Side-chain substitutions in a minibinder against a HEPN domain-containing protein

The target, a HEPN domain-containing protein from Flavobacteriaceae (possibly one domain of it): MDFVLHHNPNPKKESSTVNSYKLILLIIDEEHIGQPKEFMSEVFSKMNESVRIDPIHYTLNDVKYRLKHGDNFLSRILTPEKAIYATECLFSSGYCYHPKMYATIKKEWEFRMNRAYYFKDKVDVCDDIYDESARVLLISQSLQQACAGLLNVFWEYKPSYYDLSHLLNLCGNFCNSPKLLLPKKSFRSKRVFHALCHAQYNVNFKSVDDVSIEDSNYAQRLCRRFLEKVANEGEKKLQELESLHREFRVQ

The starting minibinder, 63 residues long: MILILNIDGKWLVVDLPDKGGSWRNPDYEADMTIDALERAAERLEDTDPDLAAKIREIVEAAQ

Predicted complex (target, then binder):
Amino acid sequence: MDFVLHHNPNPKKESSTVNSYKLILLIIDEEHIGQPKEFMSEVFSKMNESVRIDPIHYTLNDVKYRLKHGDNFLSRILTPEKAIYATECLFSSGYCYHPKMYATIKKEWEFRMNRAYYFKDKVDVCDDIYDESARVLLISQSLQQACAGLLNVFWEYKPSYYDLSHLLNLCGNFCNSPKLLLPKKSFRSKRVFHALCHAQYNVNFKSVDDVSIEDSNYAQRLCRRFLEKVANEGEKKLQELESLHREFRVQ
Amino acid sequence: MILILNIDGKWLVVDLPDKGGSWRNPDYEADMTIDALERAAERLEDTDPDLAAKIREIVEAAQ
């Protein structure tokens, strides 16, 4: 469950040796919390740089509406079996999964993956345009669309916030595809991951292209491998959903 | 107030008193998360002691 590599592993073995934990925190409250990224590094600091939280926010009224109208993401989570402590007024009396949503899930999956490949294909044909920061932005967009496709298929969840590191952390909860992109020990992998996560900022607010062609080529290779892995994982899950849908129609 | 934790793919639903803080405040989010983790570990001690121990490891790391 380690997302962030800490920079200076100390040979002393006391609590300064850092393993980071990742949590997803779904908050149901009346107050809108804004964009998760605004607070994530400060929360990480407050949690001794050891626990990284990726929040998802709903209002109580939105949750009630979604549960009444068959939101499969929330319906699978908000069950009596998963409650440590809860009031009855929030939980439905049963699972509300509805197979007729398969066609919608498939359509959104295809849309997200088609867009992910569209961005990747544009990178593949841009070899006579020398803007490595722009190439990395296109790669980052491709990766975000693929993550959104996975979240749709596995959770039936539509993200409200398209930060790459956030999306990868969410997807890591149900598949191993994000491990391909997460930084490894080398300085290059850390530099490339940072460039992918800050791609829009770098293009919009820097007046220089400081991404090397070696780094953008490395990012492009990671993108190709990531899309292949995502396509395989998502199609496998989609086949499971199709089989479930077929069973419900027969019965 | 309902906080929902995902730990190793397992969803845990924790109902906590509203303490009147703001989720825009990093101290509040950190404190409420630790409170939710501690309550979950206490309730899981007898039914899933391995998960309770892991949650306590996370709480210790956060402090």
């Amino acid at each position: 469950m380690d997302f962030v590599l800490h920079h200076n592993p100390n040979p002393k073995k006391e609590s300064s040796t850092v393993n980071s934990y990742k949590l997803i925190l779904l908050i149901i409250d009346e107050e809108h919390i804004g964009q998760p990224k605004e607070f994530m590094s400060e929360v990480f600091s407050k949690m001794n740089e050891s626990v990284r939280i990726d929040p998802i926010h709903y209002t109580l009224n939105d949750v009630k509406y979604r549960l009444k109208h068959g939101d499969n993401f929330l319906s699978r989570i908000l069950t009596p079996e998963k409650a440590i402590y809860a009031t009855e007024c929030l939980f439905s009396s049963g699972y509300c999964y509805h197979p007729k949503m398969y066609a919608t899930i498939k359509k959104e999956w295809e849309f997200r993956m088609n867009r992910a490949y569209y961005f990747k294909d544009k990178v593949d044909v841009c070899d006579d345009i020398y803007d490595e920061s722009a190439r990395v932005l296109l790669i980052s967009q491709s990766l975000q669309q693929a993550c959104a496709g996975l979240l749709n298929v596995f959770w039936e969840y539509k993200p409200s916030y398209y930060d790459l590191s956030h999306l990868l952390n969410l997807c890591g909860n149900f598949c191993n595809s994000p491990k391909l992109l997460l930084p490894k020990k080398s300085f290059r992998s850390k530099r490339v991951f940072h460039a992918l996560c800050h791609a829009q900022y770098n293009v919009n607010f820097k007046s220089v292209d400081d991404v090397s062609i070696e780094d953008s080529n490395y990012a492009q290779r990671l993108c190709r491998r990531f899309l292949e892995k995502v396509a395989n994982e998502g199609e496998k899950k989609l086949q499971e959903l199709e089989s479930l849908h077929r069973e419900f129609r027969v019965q | 107030m309902i906080l929902i934790l995902n730990i190793d793919g397992k969803w845990l639903v924790v109902d906590l008193p509203d303490k009147g803080g703001s989720w825009r405040n990093p101290d509040y989010e950190a404190d409420m998360t630790i409170d939710a983790l501690e309550r979950a570990a206490e309730r899981l001690e007898d039914t899933d002691p391995d998960l309770a121990a892991k949650i306590r490891e996370i709480v210790e790391a956060a402090q």

The site combines a hydrophobic target strand, L23 to I28, a loop around I84 and Y85, and a helical face bearing F39, V43 and K46, with M47 just beyond. The binder's two strands form backbone hydrogen bonds with the target strand and loop, while its two helices contribute side-chain contacts. A binder loop reaches the acidic target residues D29 and E31. All structures and binding outcomes described here are computational predictions, and none comes from an assay.

Each mutant is made from, and compared with, the best design so far, called the parent sequence.

1. Introduced together, V13M, I58V and A62W are a large setback for predicted binding. In the parent sequence, V13 touches target L78 and K82, binder I58 meets target Y21, L23 and V51, and binder A62 rests on target M47. The mutant cannot be placed reliably, so no single substitution can be blamed.

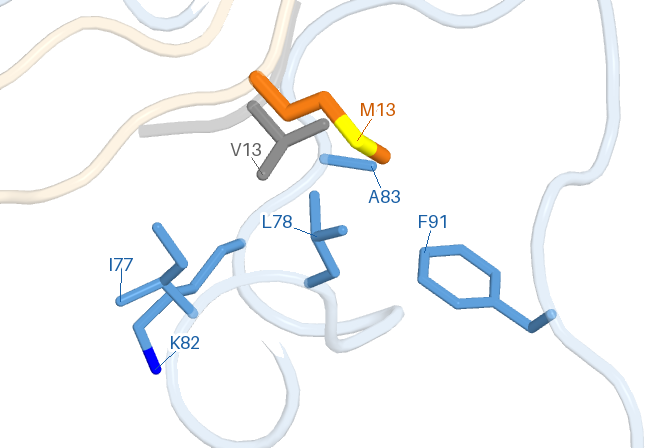
Binder substitution V13M near target L78, K82 and F91, with the old side chain gray, the new one orange and target residues blue. These views use one predicted model apiece and draw its polar contacts as dashes; the description keeps to bonds found in a majority of the models.

2. The mutant carrying N6W, W23E and R24L is predicted to bind worse than the parent sequence. Binder position 6 keeps its contacts with target I24, and position 24 moves from target F39 to E31. Position 23 gives up target I27, D29 and I33, a plausible cause, although the three effects are not separated here.

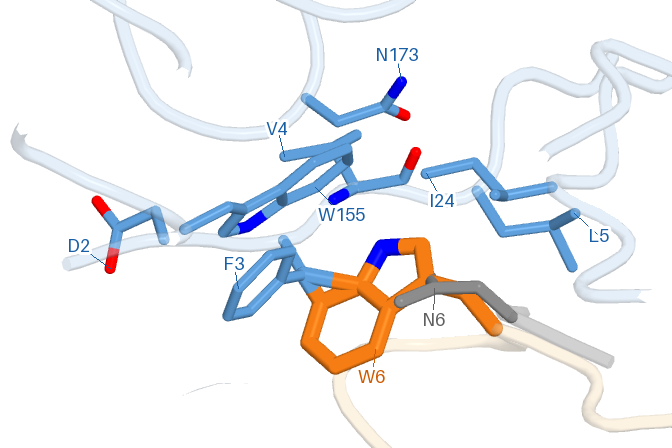
Binder substitution N6W near target I24, W155 and N173.

3. W23L alone gives a loss of predicted affinity. The tryptophan lies against target I27, D29 and I33 and hydrogen-bonds to D29, whereas leucine finds no lasting partner. Hydrophobicity alone seems insufficient where an indole offers both a broad surface and a hydrogen-bond donor.

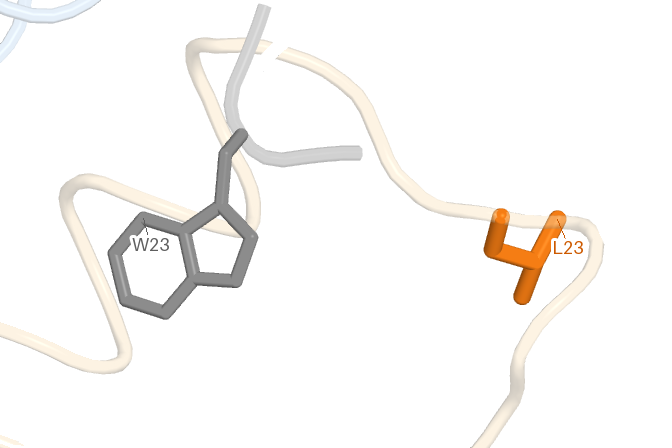
Binder substitution W23L, with the parent laid onto the mutant's pose.

4. With E57F, predicted engagement of the target wanes. Phenylalanine still touches target Y21 but cannot form the glutamate's hydrogen bond to it. In this pose, an aromatic contact is apparently a poor exchange for the polar one.

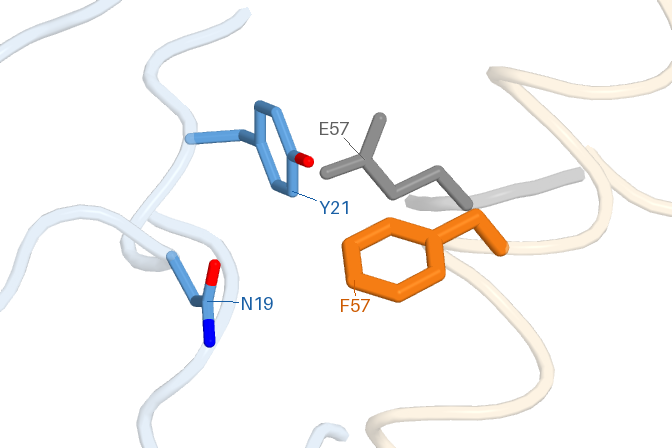
Binder substitution E57F beside target N19 and Y21.

5. Once V13Y is made, the predicted interaction is strengthened. Tyrosine retains the valine's contact with target L78, reaches target A83, A86 and C89, and hydrogen-bonds to the backbone of target L90. Backbone pairing with target K82 and I84 extends to Y85. A long ring with a polar tip probably fills space that valine leaves open, and V13Y is carried forward.

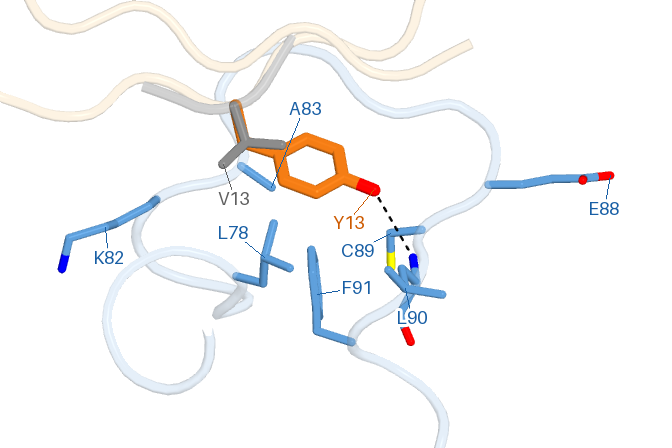
Binder substitution V13Y among target L78, A83, C89 and L90.

6. Introduced into this new parent sequence, I58L is a large setback for predicted binding. Both isomers touch target Y21 and V51, so the local contacts do not explain the result. Farther away, binder P26 loses target F39, E42 and V43, which may reflect a change in how the first helix sits.

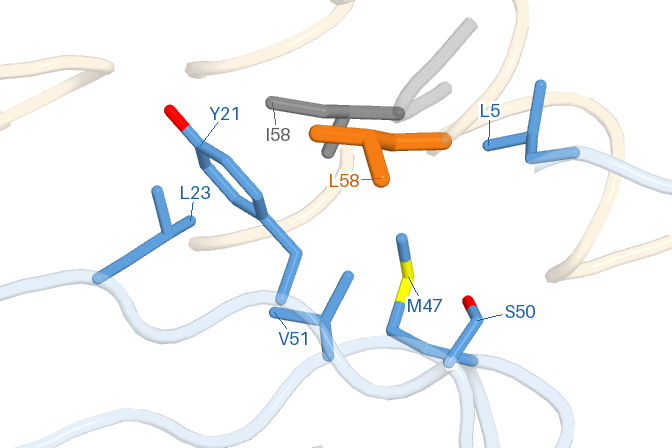
Binder substitution I58L near target Y21, L23 and V51.

7. The W23N mutant is predicted to bind far worse than the parent sequence. Asparagine keeps none of the tryptophan's contacts with target I27, D29, E31 and I33, and the binder shifts on the target. Taken with leucine and glutamate, this suggests that smaller side chains, polar or not, cannot stand in for the indole.

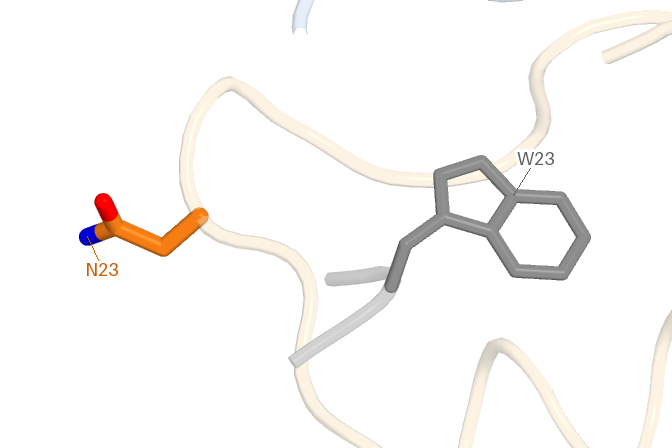
Binder substitution W23N, with the parent laid onto the mutant's pose.

8. Combining L5Y, S22P and E57R gives a large loss of predicted affinity. Binder Y5 adds target L23 to the existing contact with L25, but P22 forfeits the serine's hydrogen bond to target E31, and binder R57 only grazes target Y21, the glutamate's former hydrogen-bond partner. These polar losses may contribute, though neither is isolated.

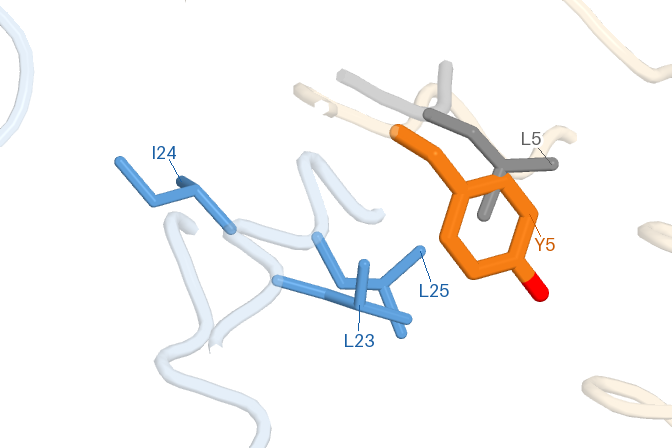
Binder substitution L5Y beside target L23, I24 and L25.

9. Modelled engagement by the I4T mutant weakens. The backbone hydrogen bond to target L26 survives, as does packing against target L26 and I77, but contact with target L78 is lost. The smaller, more polar threonine probably suits this hydrophobic surface less well, even with strand pairing intact.

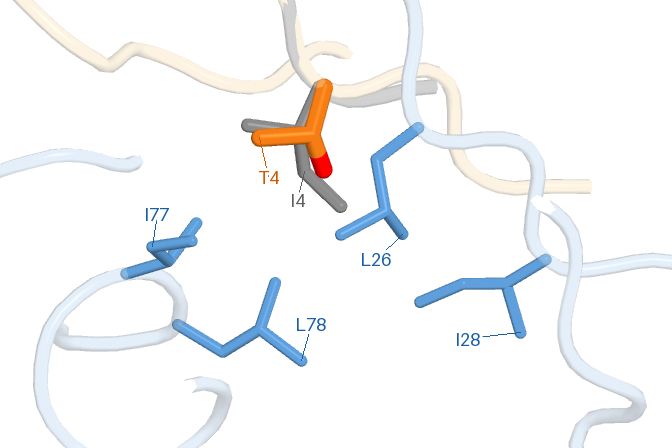
Binder substitution I4T near target L26, I77 and L78.

10. Once A61L is made, the predicted interaction is severely undermined. Leucine keeps target Y21 and adds M47 and S50, yet the backbone hydrogen bond to target N48 disappears, and binder P26 leaves target F39, E42 and V43. Extra bulk near the end of the second helix may be accommodated at the expense of contacts elsewhere.

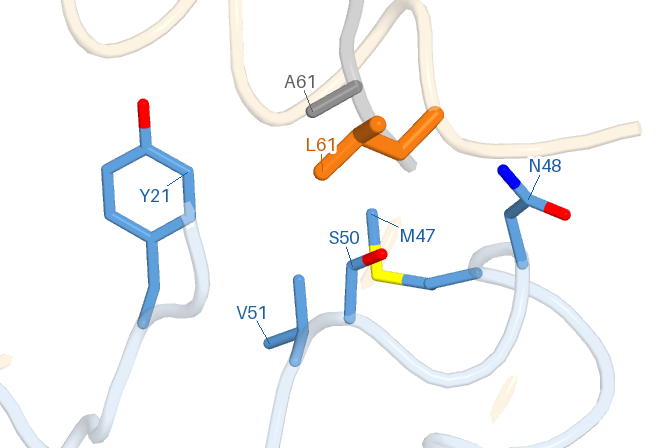
Binder substitution A61L among target Y21, M47, N48 and S50.

11. Introduced into the second strand, W11F is an improvement for predicted binding. Tryptophan touches target I24, F73, I77, K82 and W155, while phenylalanine keeps only I77, so local packing does not explain the gain. In the resulting model, binder I4 pairs with target I24 instead of L26, suggesting that the smaller ring lets the first strand change register. W11F joins the parent sequence.

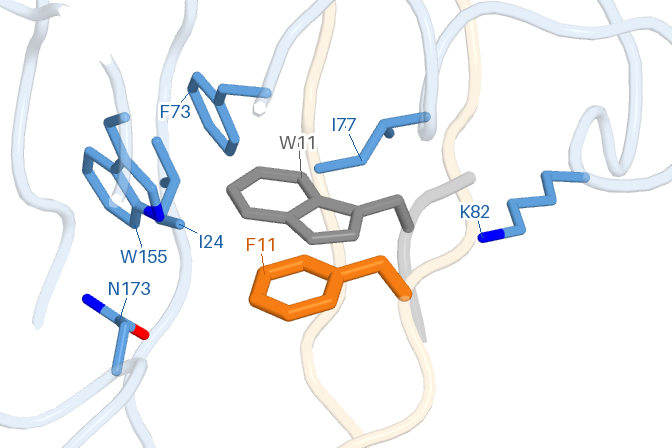
Binder substitution W11F near target I24, F73, I77 and W155.

12. The mutant carrying I4Y, D27Q and E57V is predicted to bind far worse. In the parent sequence, I4 lies against target I24 and I77, binder D27 forms a salt bridge with target K46, and binder E57 now only brushes target Y21. Crowding at position 4 and loss of the charge pair are possible causes, but no dependable model of the complex emerges to distinguish them.

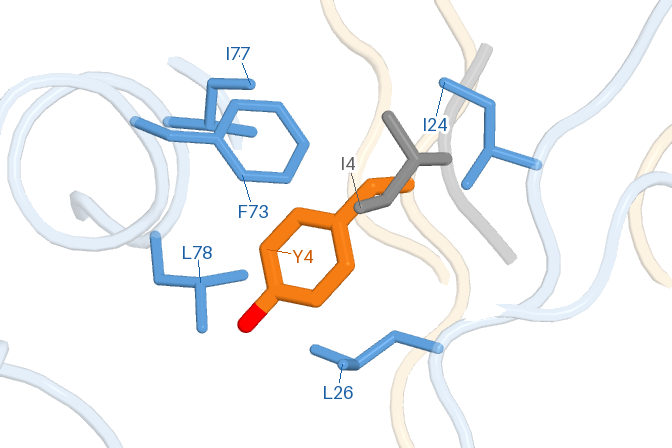
Binder substitution I4Y, laid onto the parent's pose, near target I24, L26, F73 and I77.

13. Together, L12Y, E29T and T33I give a gain in predicted affinity. Binder position 12 keeps target I84 but loses K82, and position 29 keeps target F39 but loses L25 and V43. Position 33 still meets target M47 and I53, nonpolar partners that may suit isoleucine better than threonine. Credit cannot be assigned to any one substitution, and all three are carried forward.

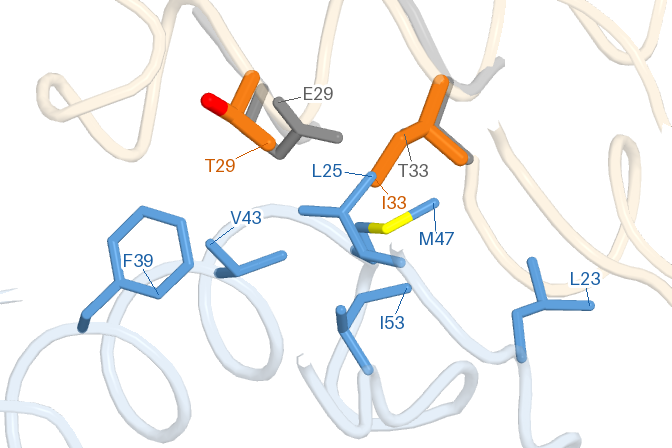
Binder substitutions E29T and T33I near target F39, V43, M47 and I53.

14. With I34W, predicted engagement persists essentially unchanged. Either side chain rests on target M47. Elsewhere, binder A30 gains target K46 while binder A62 loses target M47, among other exchanges. The position appears to tolerate bulk without profiting from it, and the parent sequence keeps I34.

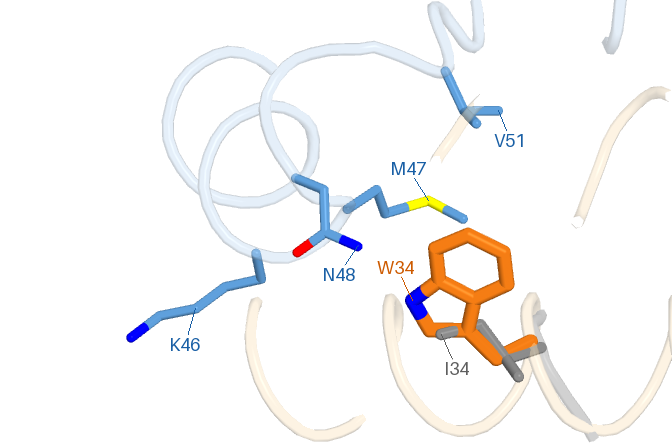
Binder substitution I34W near target K46, M47 and N48.

15. Once R24Y is made, the predicted interaction is undermined. Arginine in this parent sequence forms salt bridges with target D29 and E31, whereas tyrosine merely skims target E31, H32, I33 and F39. The acidic loop seems better served by a positive charge than by a neutral ring.

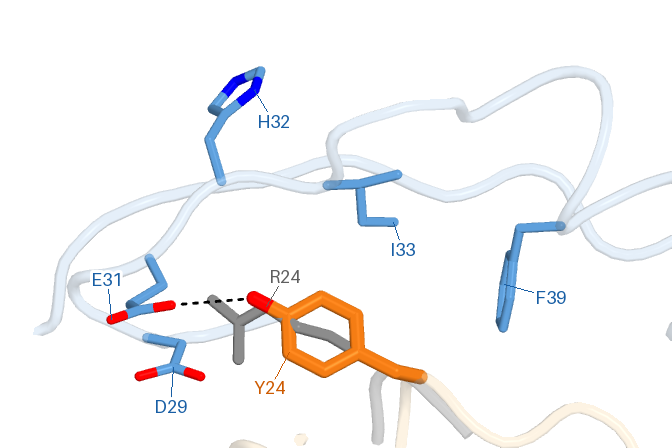
Binder substitution R24Y near target D29, E31, I33 and F39.

16. Introduced into the second strand, V14P is a large setback for predicted binding. Valine lies against target Y85, which proline scarcely reaches. Proline also lacks an amide hydrogen and restricts the backbone, so it probably distorts the strand between binder Y13 and D15, both of which pair with the target.

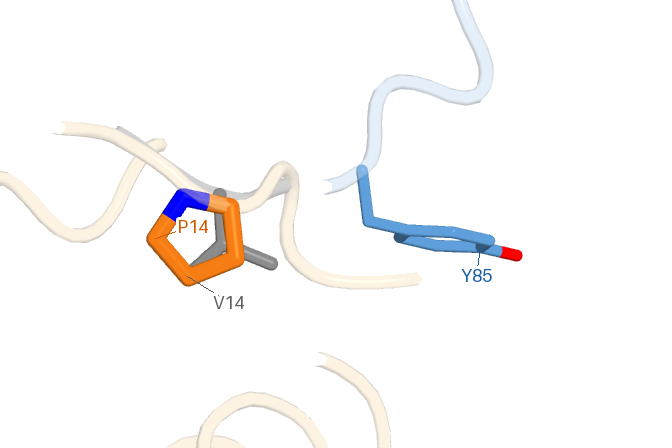
Binder substitution V14P beside target Y85.

17. The I58R mutant is predicted to bind about as well as the parent sequence. Packing against target Y21 and V51 gives way to a backbone hydrogen bond with target S50, and contacts elsewhere are both gained and lost. The contacts do not explain why arginine is tolerated when leucine is so costly, although the two are tested in different parents. I58 is retained.

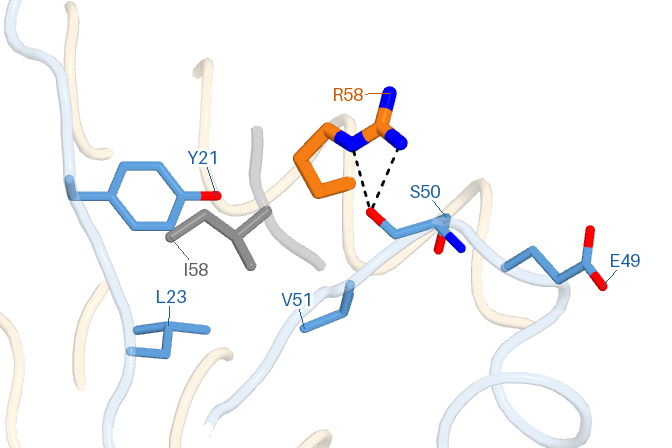
Binder substitution I58R near target Y21, S50 and V51.

The best design overall carries W11F, L12Y, V13Y, E29T and T33I. It is predicted to bind far better than the starting design, and its interface is modelled with confidence.

Its sequence: MILILNIDGKFYYVDLPDKGGSWRNPDYTADMIIDALERAAERLEDTDPDLAAKIREIVEAAQ

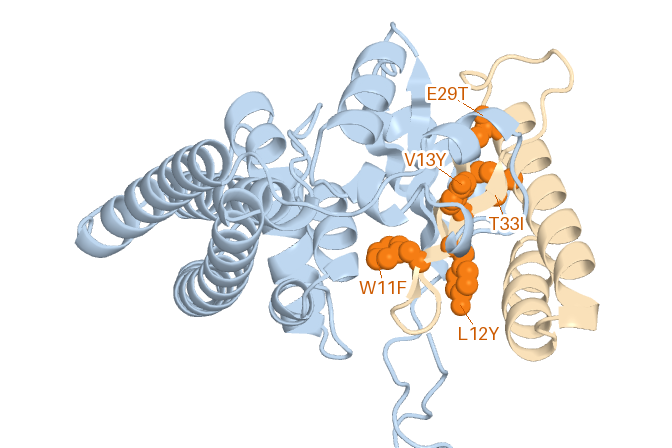
The final complex, with the target pale blue, the binder pale orange and the side chains that differ from the start as orange spheres.

The predictions favor a binder that pairs its backbone with the target in two places. In the final model, binder I2 and I4 pair with target L26 and I24, while binder Y13 and D15 pair with target K82, I84 and Y85. Along these binder strands, the preferred side chains are a hydrophobic isoleucine at 4, phenylalanine over tryptophan at 11, a far-reaching tyrosine at 13 and a strand-compatible valine at 14.

In the binder loop, the models favor tryptophan at 23, against target I27 and I33, and positively charged arginine at 24, facing target D29 and E31. The first binder helix covers target M47 with nonpolar residues at 30, 33 and 34, and sets an aspartate at 27 against target K46. Binder Y12, T29 and I33 are supported only as a group. In the second helix, a small alanine is favored at 61, beside target Y21.

The changes to avoid, by these predictions, are smaller side chains at binder position 23, a neutral ring at 24, threonine at 4, proline at 14, phenylalanine at 57 and added bulk at 61. Even a conservative exchange such as I58L can be costly in the models, and a side chain that touches more of the target does not necessarily raise predicted affinity.